User: Which surface does my 85-residue minibinder cover on this PqqD family protein from Parvimonas?

Target: MNDIAFIKPQSFLSWQILEDRVIIKNEKDQSYFEFKDTGFEIIRMILCEEVNIRLIVDRISKIYNVDFNVLLSDVEEFLSNLIKDKLVYI

Starting binder: MSEKLKELRERLEEASGNSSKKITYEELAELAEAFAPVNGEIAEIAELMAQGPEYSDEEGFPDMARLFELLAEATDEEWEEVINQ

A model of the two together, with the target as the first chain:
């Protein structure tokens, strides 16, 4: 597990950060993703800051008062899906 | 049609951070057209979306984000009306 690399949005995305969600548009295929709740918090960090997986898990665990190690596997799965969907890269 | 709309609703209603699903411009246009009889603001967006996916490249993107907000505000009754038409 290499968790110190920064997670970056793909260059072909456009997005709008709303009050309670983020809408992402893939400019290559004109498709959309909506992120709410925990996904909203994670995506907002990635779009607005330079973050790695450990920082993401640390921040989310404090928001929801959840153990770091329990949350880590869920966040890794979420990020893996973002990579599969061509939204982010490491 | 109603099965497709049910499936689209499920994609939009996924609440966990692990479950956001891709929705294409065409799928959003189908939802907007289906909601047009029950929501006038969505009806206006649907008419603009009929121009094609290039509409969303410029001033249309805020309307696309507004469509997501409006769909999230739709009641169970409105969804049932849309799905069963």
């Amino acid at each position: 597990m290499n968790d110190i690399a920064f997670i970056k949005p793909q260059s072909f995305l456009s997005w709008q950060i709303l009050e309670d969600r983020v809408i992402i548009k893939n400019e290559k295929d004109q498709s959309y993703f909506e992120f709410k709740d925990t996904g909203f918090e994670i995506i907002r960090m990635i779009l607005c800051e330079e973050v790695n997986i450990r920082l993401i898990v640390d921040r989310i665990s404090k928001i929801y008062n959840v153990d770091f190690n329990v949350l880590l596997s869920d966040v890794e799965e979420f990020l893996s899906n973002l990579i599969k969907d061509k939204l982010v890269y490491i | 049609m109603s099965e497709k709309l049910k499936e689209l609703r499920e994609r939009l209603e996924e609440a966990s951070g692990n479950s956001s699903k891709k929705i294409t411009y065409e799928e959003l246009a189908e939802l907007a057209e289906a909601f047009a009889p029950v929501n006038g603001e969505i009806a206006e967006i649907a008419e603009l979306m009929a121009q094609g996916p290039e509409y969303s490249d410029e001033e249309g993107f805020p309307d696309m984000a507004r469509l997501f907000e409006l769909l999230a505000e739709a009641t169970d009754e409105e969804w049932e009306e849309v799905i069963n038409q």

Reply: It covers a patch of beta strands. The binder's short strand pairs with the target's backbone at Y32, while its helices lie over target W15, I23 and Y32, bordered by charged residues such as K25 and D29. All structures and binding changes here are computed predictions, not measurements.

User: Binder K21, in that short strand, only grazes target Y32 and F33. Is K21E likely to hurt the interaction?

Reply: Yes, it is predicted to hurt. Glutamate stays just as peripheral, and binder S20 even gains contacts with target F33 and D85, so the contacts don't explain the loss. The starting design remains the current lead.

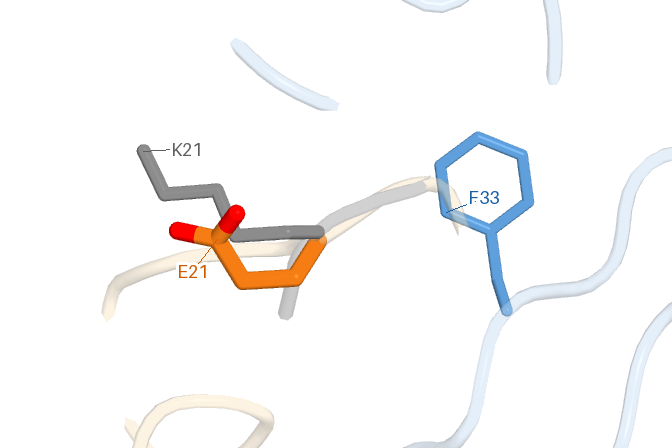
K21E beside target F33, with the old side chain gray, the new one orange and target residues blue. Only one of the repeated predictions is pictured each time, with dashes for its possible hydrogen bonds; the text goes by what most predictions agree on, which may be fewer bonds.

User: Binder F61, in helix 4, rests against target S14, W15, Q16, I23, K25 and Y32. Describe how the F61L candidate binds compared with the current lead.

Reply: It is predicted to bind more tightly and becomes the current lead. Leucine keeps target S14, W15 and Q16. Binder P62 and A65 now also reach Q16, and binder S16 hydrogen-bonds to target D37. In this pose, a smaller side chain may let the helix settle closer.

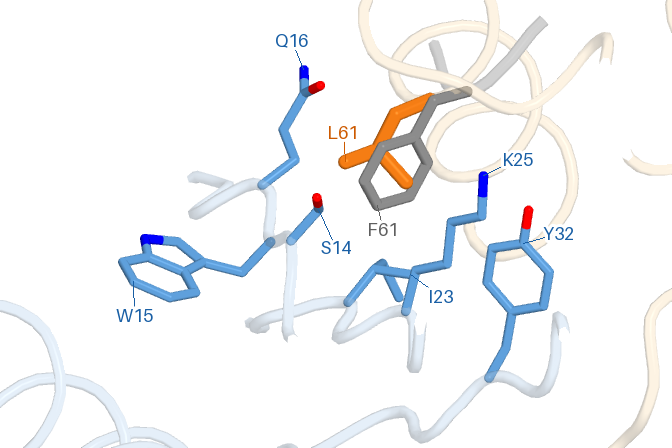
F61L among target S14, W15, Q16, I23, K25 and Y32.

User: Binder loop residue S20 now touches target F35 and hydrogen-bonds to target D85. Does S20D enhance affinity?

Reply: No, predicted affinity is diminished, so serine stays. Aspartate loses both contacts, and several others disappear elsewhere. It sits near target D85, where the two negative charges probably repel.

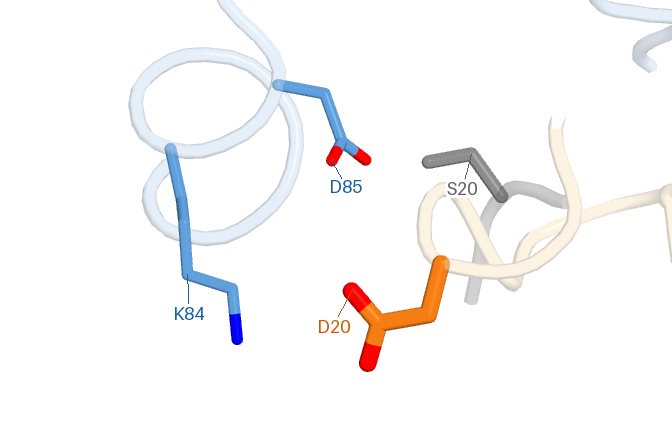
S20D near target K84 and D85, with the earlier binder superimposed on the new pose.

User: Tell me whether S20P, replacing that same serine beside target F35 and D85, gains or loses affinity.

Reply: It gains predicted affinity and joins F61L in the current lead. Proline nestles against target F35 and F78, although binder I23 stops packing against target Y32. A nonpolar ring plausibly suits these aromatic neighbours enough to outweigh the lost hydrogen bond, and it may also stiffen the loop.

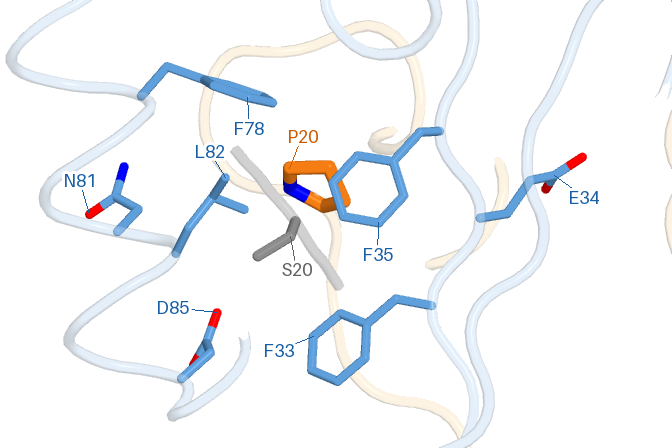
S20P with target F33, E34, F35, F78, N81, L82 and D85.

User: Binder D57, in helix 4, forms a salt bridge with target K25 but lies near the negative target E27. Is D57A likely to hurt?

Reply: No, the modelled interaction stays about the same, and aspartate is kept. Alanine hardly reaches either residue, while binder P20 picks up target N81. Removing an attraction and a repulsion together may roughly cancel out.

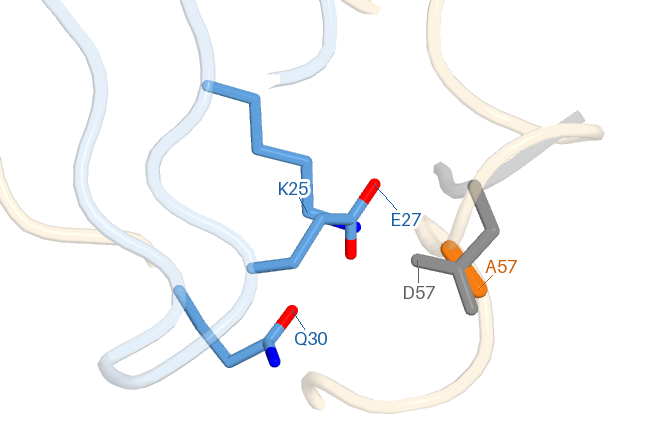
D57A with target K25, E27 and Q30.

User: Binder Y25, in helix 2, shares a backbone hydrogen bond with target Q30 and leans on target Y32. How does Y25F bind compared with the current lead?

Reply: It is expected to bind about equally and is not carried forward. Phenylalanine preserves both contacts; elsewhere, binder P20 meets target N81 and the binder's P53 backbone bonds to target K25. The hydroxyl seems dispensable in this pose.

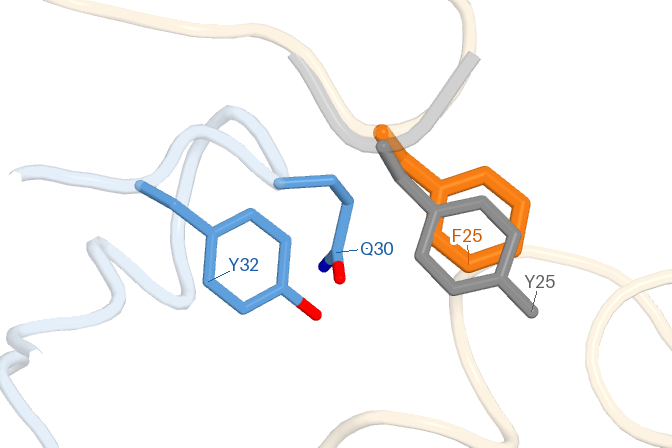
Y25F beside target Q30 and Y32.

User: Binder L12, in helix 1, only brushes target E34 and K36. Does L12M show enhanced affinity?

Reply: No, computed affinity is greatly diminished, so leucine stays. Methionine makes the same marginal contacts, which leaves the drop unexplained. One possibility is that its longer, more flexible chain disturbs the binder's own packing.

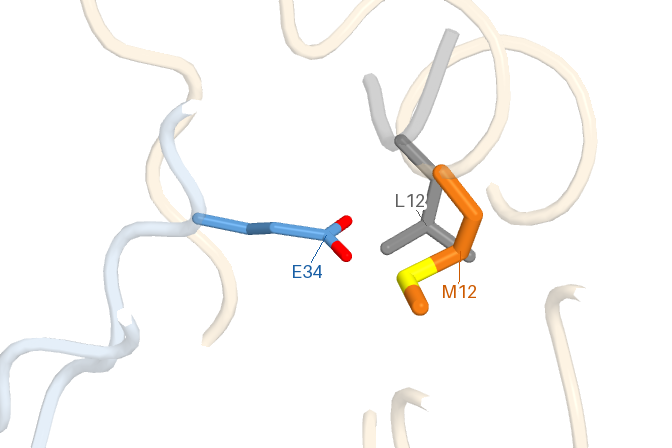
L12M near target E34.

User: The backbone of binder loop residue N18 hydrogen-bonds to target N81. Does N18Q gain or lose affinity?

Reply: Neither; predicted affinity is essentially unchanged, and the current lead stands. Glutamine loses that bond and only skims target F78 and N81, suggesting that the bond contributes little.

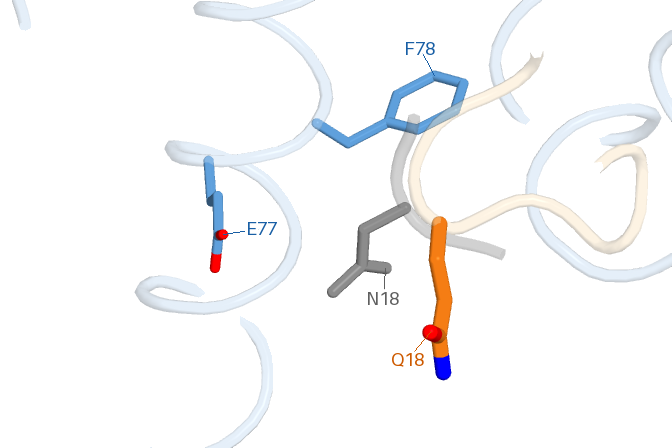
N18Q near target E77 and F78.

User: Would N18H, replacing the same asparagine bonded to target N81, hurt the interaction?

Reply: No, the prediction is again about level, so asparagine remains. Histidine rests against target D74 instead. This loop position appears able to exchange one polar side chain for another with little consequence.

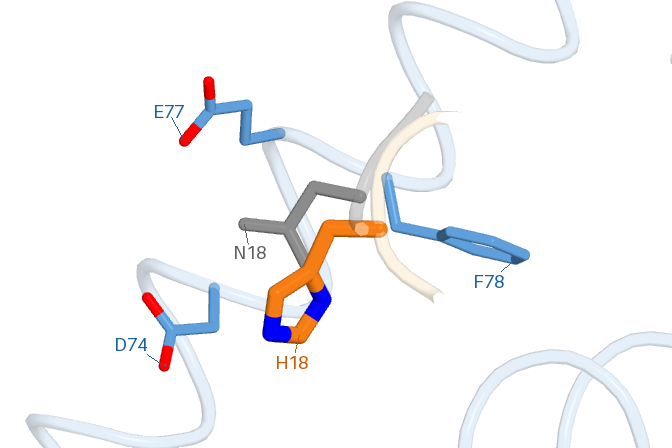
N18H with target D74, E77 and F78.

User: Binder A72, in helix 4, makes only glancing contact with target R21. Describe how A72D binds relative to the current lead.

Reply: It is predicted to bind more tightly, making F61L+S20P+A72D the current lead. Aspartate has no stable target contact itself, but the pose shifts. Binder G17 and K21 gain backbone hydrogen bonds with target G39 and E34 respectively, and K21 also forms a salt bridge with E34. Binder A15, S16 and P53 lose their respective contacts with target E34, D37 and Q30. The benefit is probably indirect, arising from the extended backbone pairing.

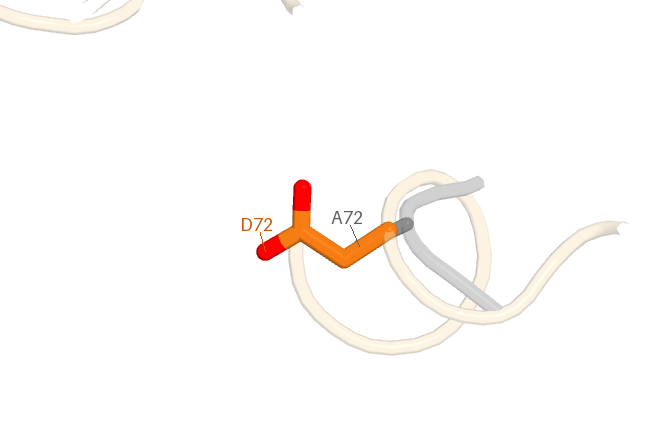
A72D with the earlier binder superimposed on the new pose and no target residue near enough to draw.

User: Binder M64, in helix 4, lies against target I23 and Y32. Does M64E enhance affinity?

Reply: No, modelled affinity is comparable, and methionine stays. Glutamate retains only target Y32, and binder D57 and L61 lose contacts too. However, binder F68 gains packing against target I23 and Y32, which may compensate.

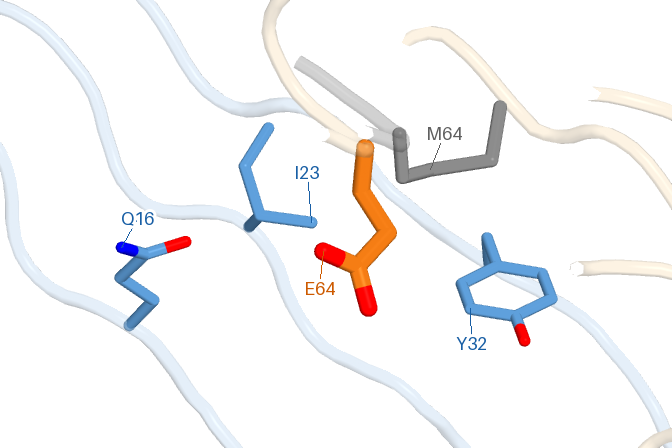
M64E with target Q16, I23 and Y32.

User: The binder's own I23, in its strand, pairs backbone to backbone with target Y32. Tell me whether I23D gains or loses affinity.

Reply: It loses a great deal of predicted affinity and is dropped. No reliable pose emerges, so its contacts are unknown. Aspartate is charged and a poor strand former, and might destabilize the segment that pairs with the target.

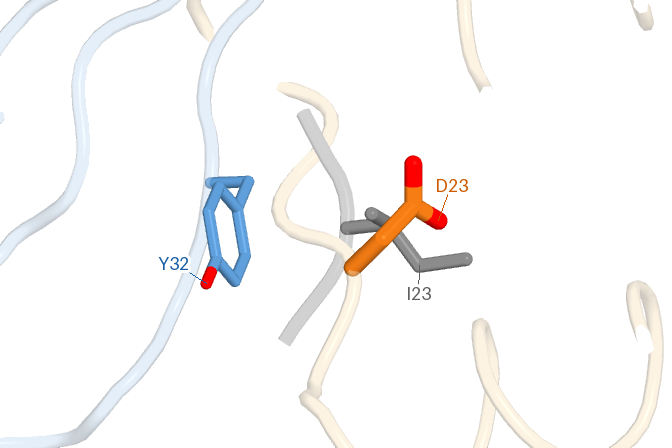
I23D with target Y32.

User: Binder L61 now contacts target W15, Q16, I23 and Y32. Is the reverse substitution, L61F, likely to hurt?

Reply: No, the interaction is expected to stay about the same, and leucine is retained. Phenylalanine covers target S14, W15, Q16, I23 and K25, while binder M49, D57 and P62 lose contacts. Leucine's earlier advantage apparently depends on the surrounding sequence and pose, both of which have changed.

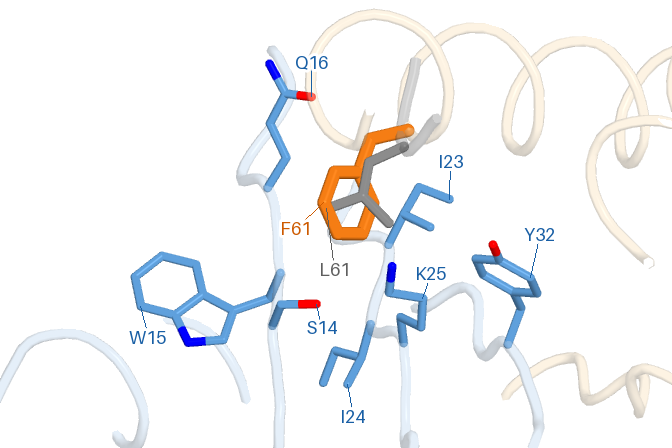
L61F among target S14, W15, Q16, I23, I24, K25 and Y32.

User: Binder K22, in the strand, forms salt bridges with target D29 and D85 and lies along target S31 and F33. How does K22E bind compared with the current lead?

Reply: It is predicted to bind more weakly, so lysine stays. Glutamate keeps only target F33, and binder Y25 loses its hydrogen bonds to target E27 and Q30. The likely cause is charge reversal: the aspartates that attract lysine would repel glutamate.

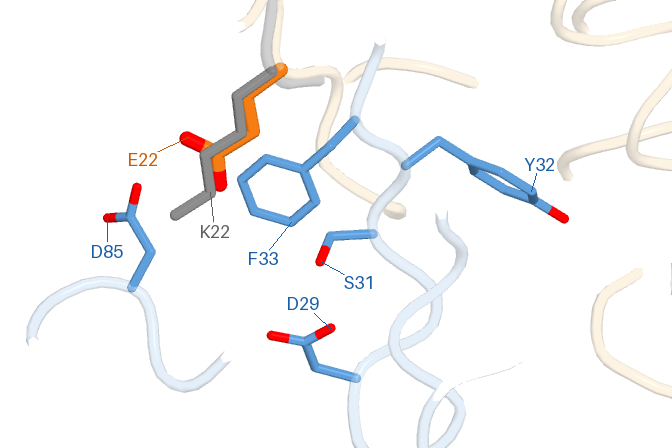
K22E with target D29, S31, Y32, F33 and D85.

User: Back at binder I23, whose backbone pairs with target Y32, does I23F enhance affinity?

Reply: No, computed affinity is sharply diminished, and isoleucine stays. The backbone bond survives, but binder P20 loses target F33, and binder D57 loses target S14 and K25. Since aspartate also fares badly, this position may need a hydrophobic side chain of isoleucine's size and branching to position the strand.

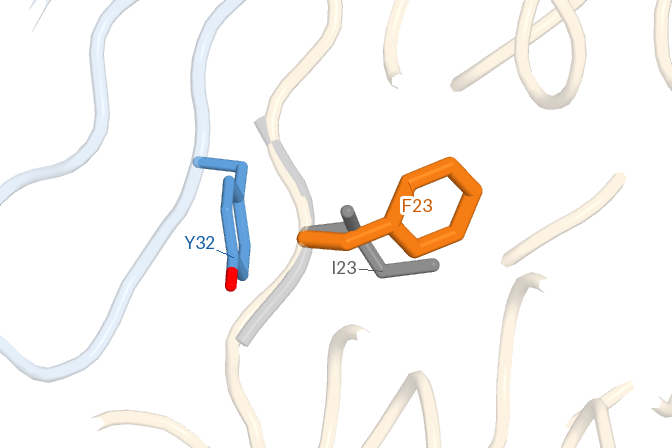
I23F beside target Y32.

User: Binder D63, in helix 4, has no persistent contact with the target. Does D63E gain or lose affinity?

Reply: Neither; predicted affinity is about the same, and the current lead stands. Glutamate also stays clear of the target, though binder F68 gains contact with target Y32. Keeping the same charge away from the interface probably changes little.

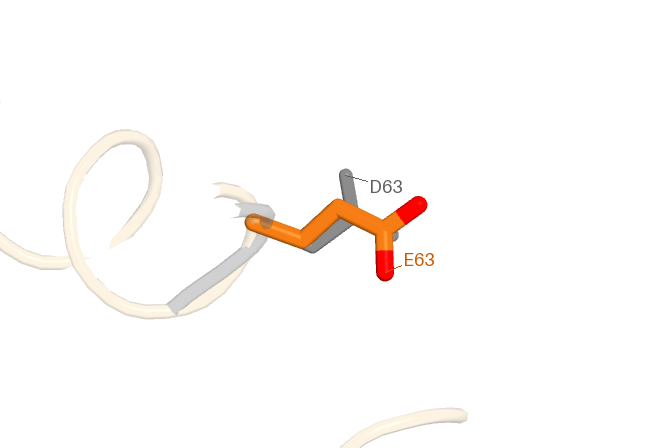
D63E with no target residue close enough to show.

User: Which candidate is best overall?

Reply: S20P+F61L+A72D, which has a confidently modelled interface and is predicted to bind far better than the starting design.

Final binder: MSEKLKELRERLEEASGNSPKKITYEELAELAEAFAPVNGEIAEIAELMAQGPEYSDEEGLPDMARLFELLDEATDEEWEEVINQ

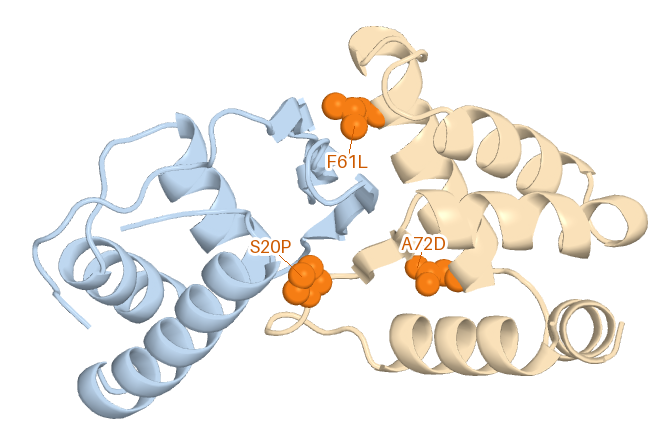
The whole final complex, with the target pale blue, the binder pale orange and side chains that differ from the start as orange spheres.

User: What does this target want from a binder?

Reply: The predictions favor backbone pairing from binder K21, I23 and Y25 to target E34, Y32 and Q30, with binder G17 also bonding to target G39. Along that stretch, they favor proline at binder position 20 against target F33 and F35, lysine at 21 beside target E34, a positive charge at 22 between target D29 and D85, and isoleucine at 23. Either tyrosine or phenylalanine serves at 25 in the pose where they are compared.

They also favor nonpolar cover over target W15, I23 and Y32, supplied by binder L28, M49, L61, M64 and A65, although phenylalanine at 61 and glutamate at 64 are each tolerated in the final design. Aspartate at binder position 72 appears to help through the overall pose, while 18, 57 and 63 accept the substitutions tried.

The predictions argue against acidic residues at binder positions 20 through 23, a bulky ring at 23, and methionine at 12, even though that position scarcely meets the target.